Reshaping a minibinder against a DUF3006 protein

Our target was a DUF3006 domain-containing protein from Bacillales, possibly just one domain of it: MSKKYTLDRIEEGKYVFLEYPEEENQLLIQVDQVDEIFHEGDIVSISSEEQQYRIELLIDETHITREKVNNLLEKLKNKK

We started from this 93-residue minibinder: SSEFDRYMERLARLNERVARVLEELRGKLPPLQMKQVAEIAVVAFENGYSAEELMLELVEFAEQNQPFRKLVKALASGLGFSYEELLEKVRAR

Computed backbone of the complex, before any changes:
Amino acid sequence: MSKKYTLDRIEEGKYVFLEYPEEENQLLIQVDQVDEIFHEGDIVSISSEEQQYRIELLIDETHITREKVNNLLEKLKNKK
Amino acid sequence: SSEFDRYMERLARLNERVARVLEELRGKLPPLQMKQVAEIAVVAFENGYSAEELMLELVEFAEQNQPFRKLVKALASGLGFSYEELLEKVRAR
Repeated sequence: MSKKYTLDRIEEGKYVFLEYPEEENQLLIQVDQVDEIFHEGDIVSISSEEQQYRIELLIDETHITREKVNNLLEKLKNKK
Repeated sequence: SSEFDRYMERLARLNERVARVLEELRGKLPPLQMKQVAEIAVVAFENGYSAEELMLELVEFAEQNQPFRKLVKALASGLGFSYEELLEKVRAR
């Protein structure tokens, strides 16, 4: 069964994923052990199969989260 | 220097109290969230928000974006605000 994560940072050749939404649990995955390229703020689904990780970018959720931060920033810019 | 450090330098000039509390939270909360909240605070103060007005916006945001609740609660506490009282004000507007 897959779980959702946010890519918090890339550090020392490893992706540091935090379990979404509480972000209390980490999962460290070597960058060179996956074919895909991920960026900070990506929301992903990660499952373990055959001793390998399968990571899927959740495009809609990633986009929605980025939009919510941007919408707040725009609201603040338009106070007056 | 990092993007977070650049935001913190700007924030310290805009509101030293908020900058100090966020700096104390560094290393205790997810770095991406810390960067995003620092940017939000900078933009708010550049646009004439008070610290309380910023906190009202952050509480409203955190209630709709659960990963931010822990950080926003910690920031409220560090600034001497009651998260629950701020939430009541958000719901009343």

The site had two parts. A helical stretch of the target offered the hydrophobic V69, L72, L73 and L76 among lysines, while neighbouring strands and loops offered L18, Y20 and P21 among acidic residues such as D8, E23 and E40. The binder's third and fourth helices lay against the first part, and the region around its P30 and P67 met the second.

Every structure and outcome here was computed, and none was measured. Each variant was compared with the parent sequence, meaning the best design up to that point, and all changes were made in the binder.

We began with E9R and Q66E together, and the predicted verdict was improved binding. Position 9, in the first helix, had no steady target contact before or after. Q66 had only grazed the target's P21, whereas E66 packed against it, though near the like charge of the target's E22. That packing may have helped, but neither change was tested alone. Both were carried forward.

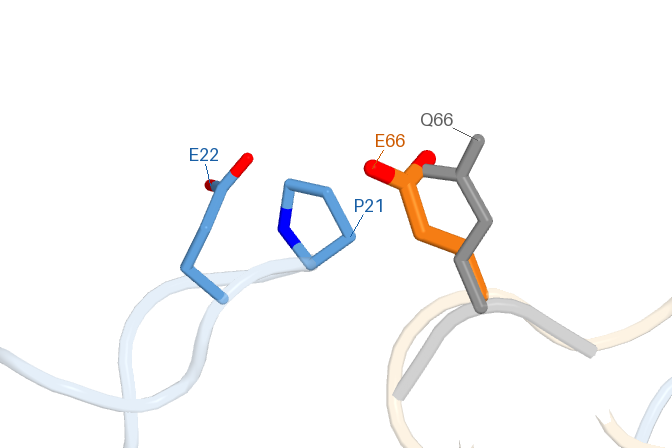
Q66E beside the target's P21 and E22, with the old side chain gray, the new one orange and target residues blue. In every panel, a dashed line is a polar contact in that particular model; the text goes by what most predictions agree on, which may be fewer bonds.

Computationally, the binder carrying Q64K bound less well than the parent sequence. Either side chain, in the fourth helix, just brushed the target's K68. The pose shifted, however, and the binder's P30 and L32 lost their hold on the target's L18 and D8. Repulsion between the lysines was a possible cause, though so slight a contact left that uncertain.

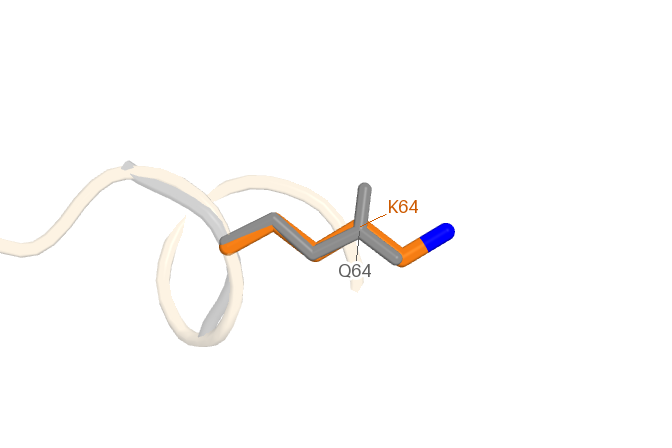
Q64K, with the old binder laid onto the new pose and no target residue close enough to draw.

Predicted binding after N47L was far worse than the parent's. Leucine, in the third helix, packed on the target's L76 and K77 just as asparagine had. But the binder's V43 lost both of those partners and its A44 lost L76, so the greasier side chain seemingly disturbed the packing next door.

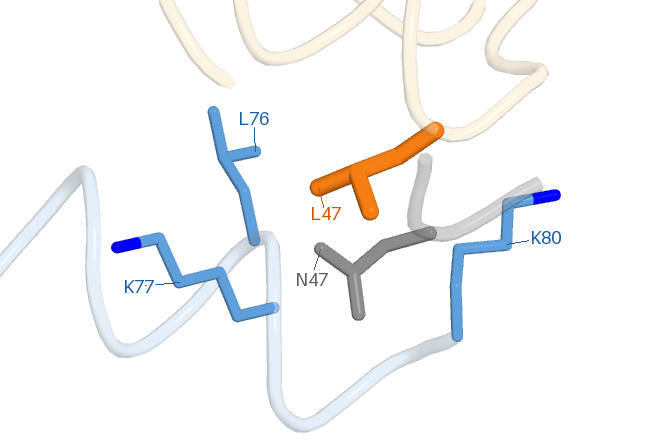
N47L with the target's L76, K77 and K80.

When N47Y was introduced, modelled binding weakened. Tyrosine kept the target's K77 but lost L76, and the binder's G48 and E53 gave up their bonds to the target's K79, despite new contacts with its K80. The two replacements suggested that the small, polar asparagine fitted this end of the helix best.

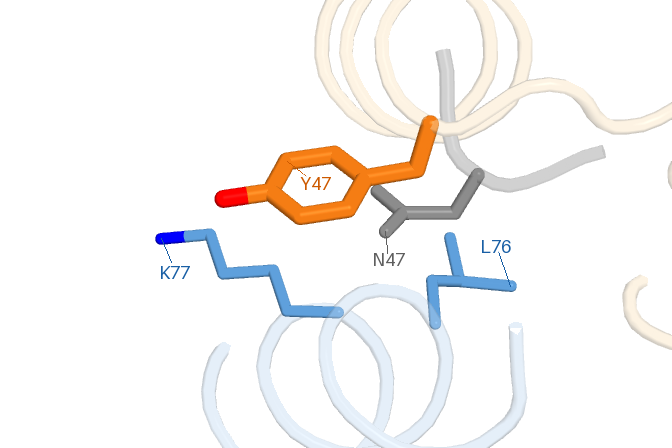
N47Y with the target's L76 and K77.

The L32V variant was predicted to be a worse binder than the parent. At the start of the third helix, valine kept leucine's packing and backbone hydrogen bond with the target's D8 but no longer reached the target's E40. Its shorter side chain probably filled the space less well.

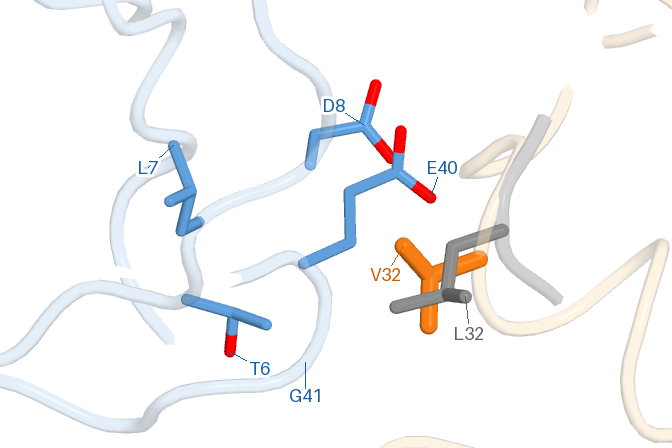
L32V among the target's T6, L7, D8, E40 and G41.

With V43Y and E57R together, computed binding went down sharply. Tyrosine kept valine's partners, the target's L73, L76 and K77. Arginine, in the fourth helix, lost glutamate's packing and salt bridge with the target's K75, and the binder's L32 came off the target's D8. Crowding, charge reversal or both could have been responsible.

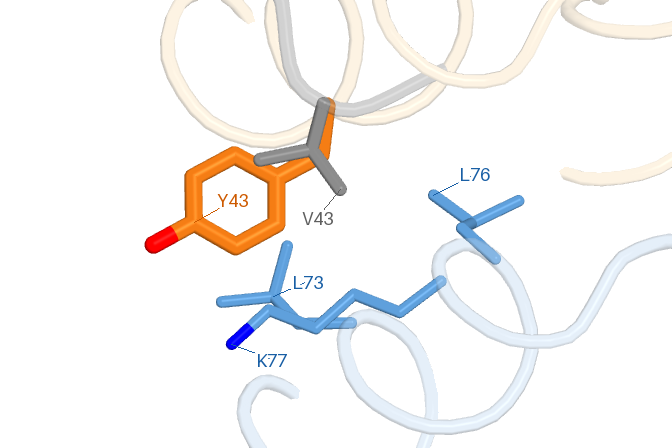
V43Y with the target's L73, L76 and K77.

For I40L with P67G, the predicted verdict was weaker binding. Leucine, midway along the third helix, kept the target's L72 and L73 and added L76. Glycine hardly touched the target's Y20 and P21, where proline had packed. Losing that rigid ring was a plausible cost, but the pairing left the blame unassigned.

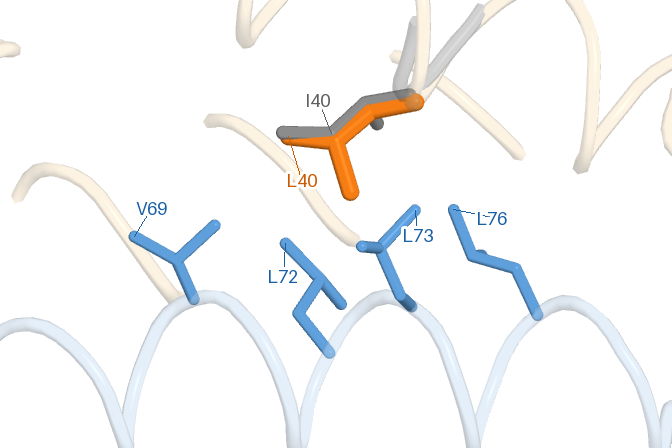
I40L with the target's V69, L72, L73 and L76.

In the computation, the binder carrying P30E compared very unfavorably with the parent. This loop proline had rested on the target's L18 and E23, whereas glutamate packed on its Y20. The binder's L32 and Q33 also lost their hydrogen bonds to the target's D8 and E23. A flexible, negative residue probably suited this acidic neighbourhood poorly.

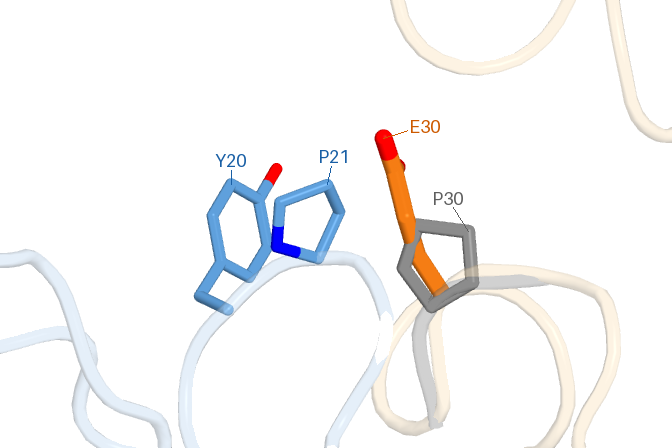
P30E near the target's Y20 and P21, with the old binder laid onto the new pose.

Binding after K70R was predicted to be better than the parent's. In the fifth helix, lysine had scarcely reached the target's E24, while arginine packed against it and formed a salt bridge. The charge was the same, so arginine's reach and broad, hydrogen-bonding tip were the likely advantage. This variant became the parent sequence.

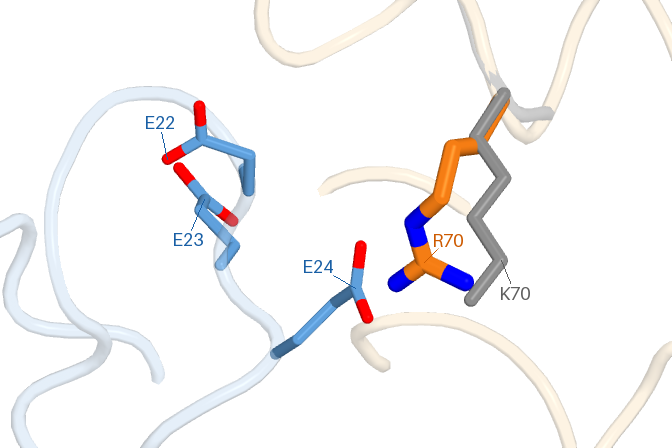
K70R with the target's E22, E23 and E24.

When I40V went into that parent, expected binding fell steeply. Valine still packed on the target's L72 and L73, but the binder's Q64 and N65 lost the target's K68, and its L32 lost the target's E40. Removing a single carbon apparently loosened the fit well beyond this position.

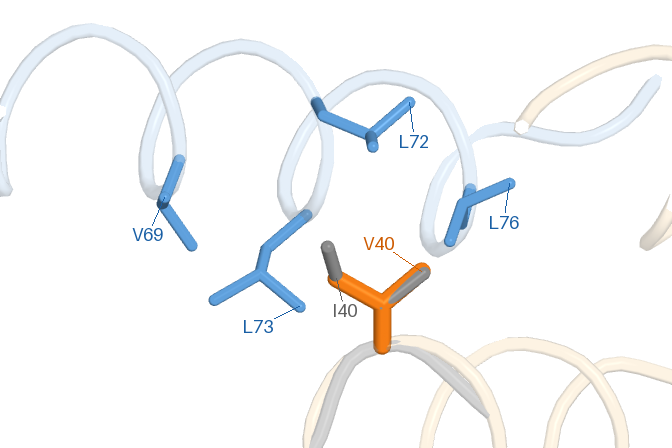
I40V with the target's V69, L72, L73 and L76, the old binder laid onto the new pose.

The variant with P30L and I40E was modelled as a far worse binder. Leucine retained proline's contacts with the target's L18 and E23. Glutamate sat against the target's L72, L73 and L76, while the binder's V43 lost L73. Burying a charge among leucines is usually costly, though losing the proline may also have mattered.

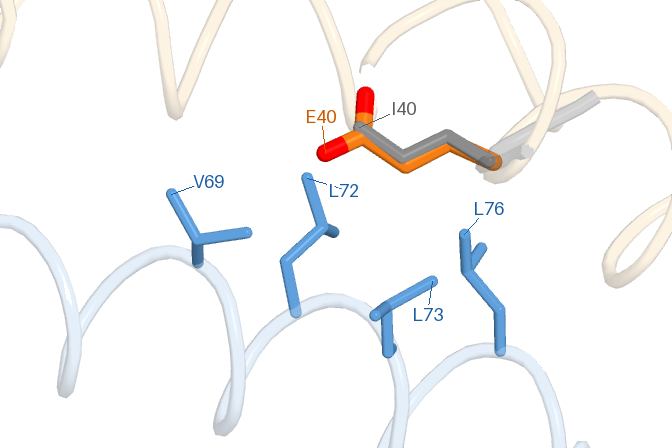
I40E with the target's V69, L72, L73 and L76.

With K35L and Y49L, predicted binding dropped a long way. Leucine at 35, in the third helix, made no steady contact where lysine had formed a salt bridge with the target's E40. Leucine at loop position 49 kept the target's K79 but lost L76, and the pose shifted. Both parts of the site had lost a contact, and either loss might explain the result.

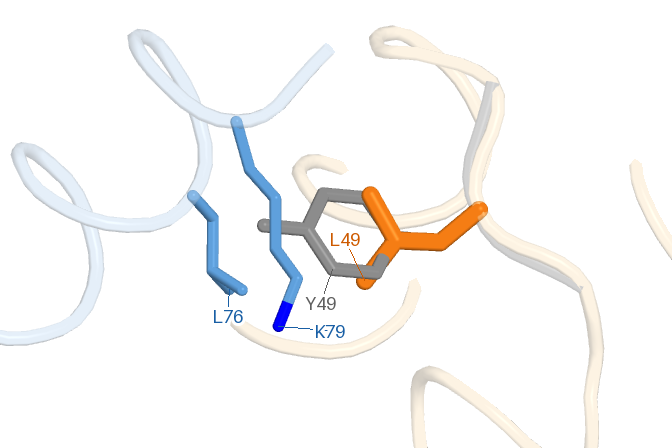
Y49L with the target's L76 and K79, the old binder laid onto the new pose.

For Q33F, the computed verdict was much worse binding. Glutamine, early in the third helix, had hydrogen-bonded to the target's E23, while phenylalanine found no steady partner. The binder's L32 also lost the target's E40. We could infer that this spot needed a hydrogen-bond donor, which a phenyl ring cannot supply.

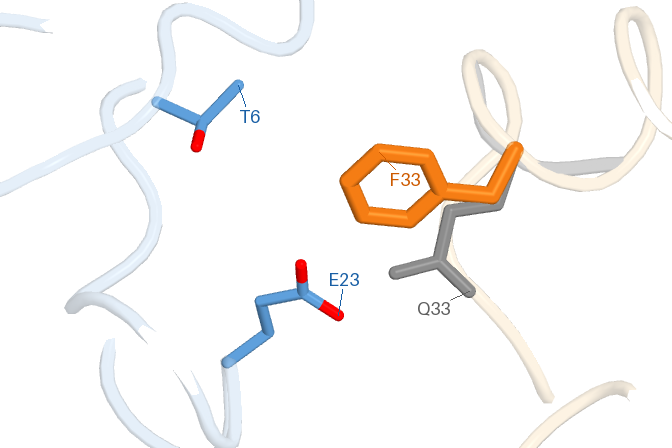
Q33F with the target's T6 and E23.

Computationally, the binder carrying E57I bound far less well than the parent. Isoleucine packed on the target's L72, giving up glutamate's packing on K75 and L76 and its salt bridge to K75. Farther away, the binder's L32 lost the target's D8 and E40. The branched, hydrophobic side chain may have unsettled how the whole binder sat.

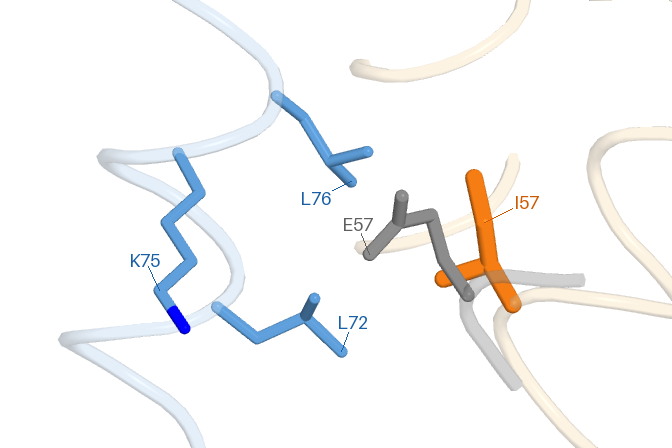
E57I with the target's L72, K75 and L76.

Predicted binding after Q33R was far better than the parent's. Where glutamine had offered a hydrogen bond, arginine packed on the target's E23 and made a salt bridge with it. The binder's F68 also gained the target's V69, although its Q64 lost a backbone bond to the target's K68. A positively charged donor seemed well matched to this acidic loop, and the change was carried forward.

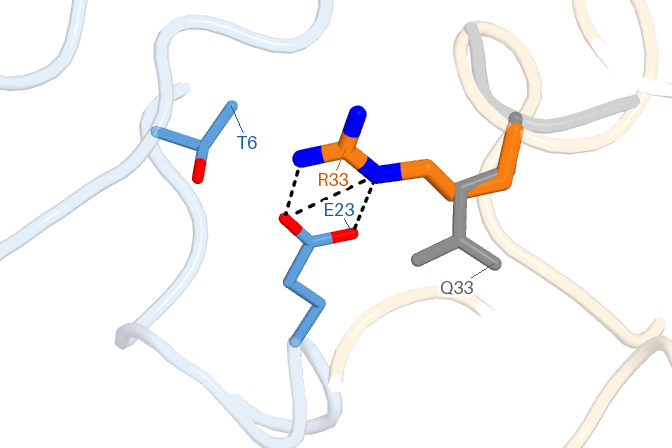
Q33R with the target's T6 and E23.

When P31A and R70K were introduced, modelled binding was essentially unchanged, and the parent stayed. Alanine traded proline's packing on the target's D8 and R9 for a backbone hydrogen bond to D8. Lysine lost arginine's packing on the target's E24 and its bond to the E23 backbone, but this time held the E24 salt bridge. Both changes may have been mild, or they may have offset each other.

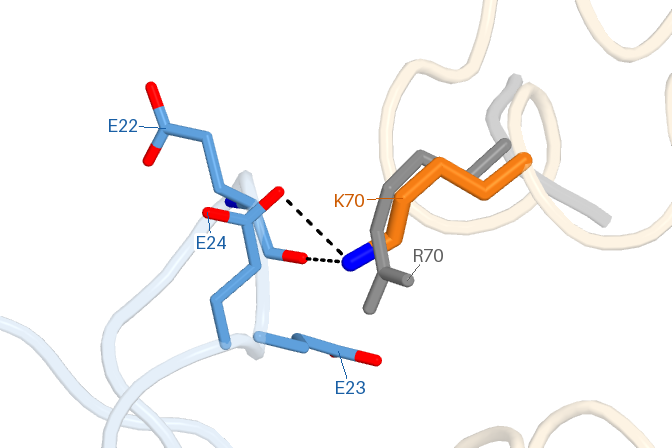
R70K with the target's E22, E23 and E24.

The variant with E57S and F68L was predicted to bind about as well as the parent, and was not kept. Serine lost the salt bridge to the target's K75 and only grazed L76, while leucine, in the fifth helix, lost phenylalanine's contact with the target's V69. That bridge thus looked dispensable here, suggesting that the earlier trouble at 57 owed something to the side chains put in.

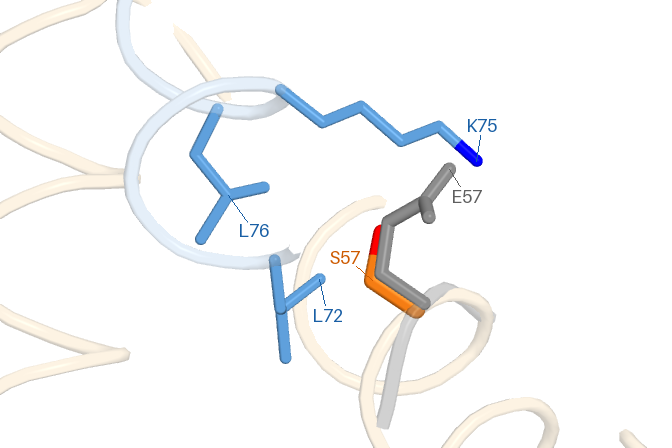
E57S with the target's L72, K75 and L76.

With P31K, computed binding stayed put, as did the parent. Lysine lost proline's packing on the target's D8 but gained a backbone hydrogen bond to it and a salt bridge with the target's E11. It also lay against the target's like-charged R9, so gains and costs may have cancelled.

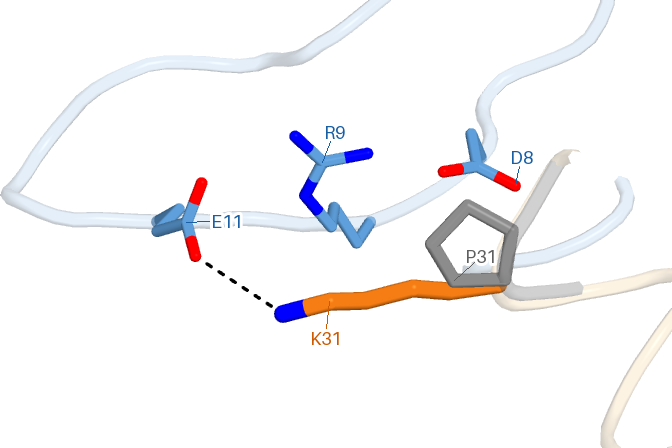
P31K with the target's D8, R9 and E11.

For Q64E, the predicted verdict was no real change, and the parent stood. Glutamate, like glutamine, only skimmed the target's K68. An opposite charge nearby apparently earned nothing without a salt bridge.

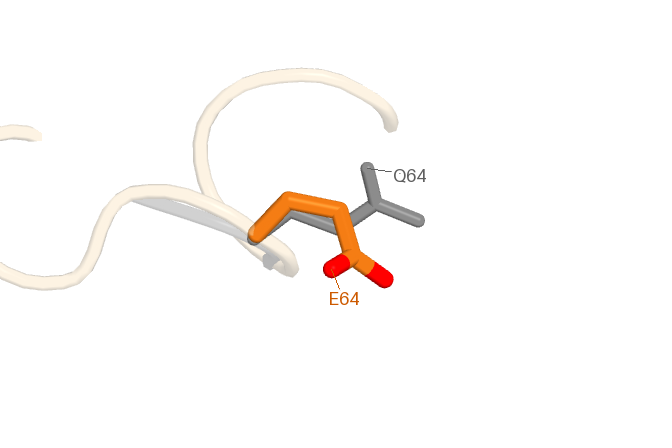
Q64E, with no target residue close enough to draw.

The best design overall carried E9R, Q33R, Q66E and K70R. It had a confidently modelled interface and was predicted to bind far better than the starting design: SSEFDRYMRRLARLNERVARVLEELRGKLPPLRMKQVAEIAVVAFENGYSAEELMLELVEFAEQNEPFRRLVKALASGLGFSYEELLEKVRAR

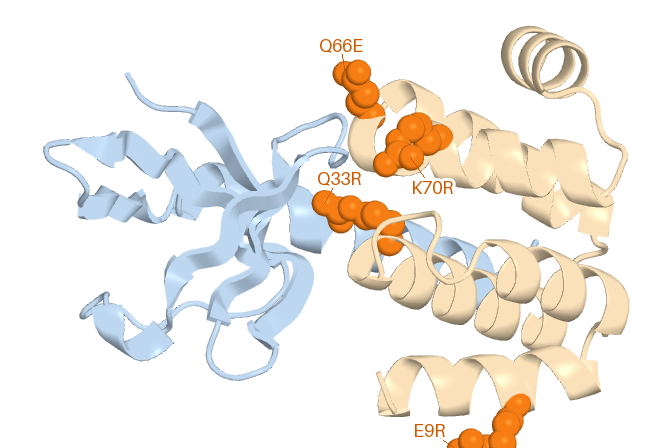
The whole final complex, with the target pale blue, the binder pale orange and side chains that differ from the start as orange spheres.

So what did this target want? The predictions favored positive side chains facing its acidic residues, above all arginine at binder position 33 for the target's E23. Arginine at 70 also suited the target's E24, though lysine passed in one paired variant. Along that same edge, they favored keeping the binder's P30 on the target's L18, its L32 on D8, and, on evidence from paired changes only, its K35 by E40 and P67 by Y20 and P21.

Against the target's helical leucines, the predictions favored the existing close fit of the binder's I40, V43 and Y49, with a small, polar N47. The binder's E53, E57 and E60 met the target's K75 and K79, although serine was tolerated at 57 alongside F68L. Binder position 31 was forgiving, and 64 accepted glutamine or glutamate.

The things to avoid, by these predictions, were shorter side chains at binder positions 32 and 40, glutamate at 30, lysine at 64, and larger or greasier replacements for the polar residues at 33, 47 and 57 that could not hydrogen-bond as the originals did, along with tyrosine at 47.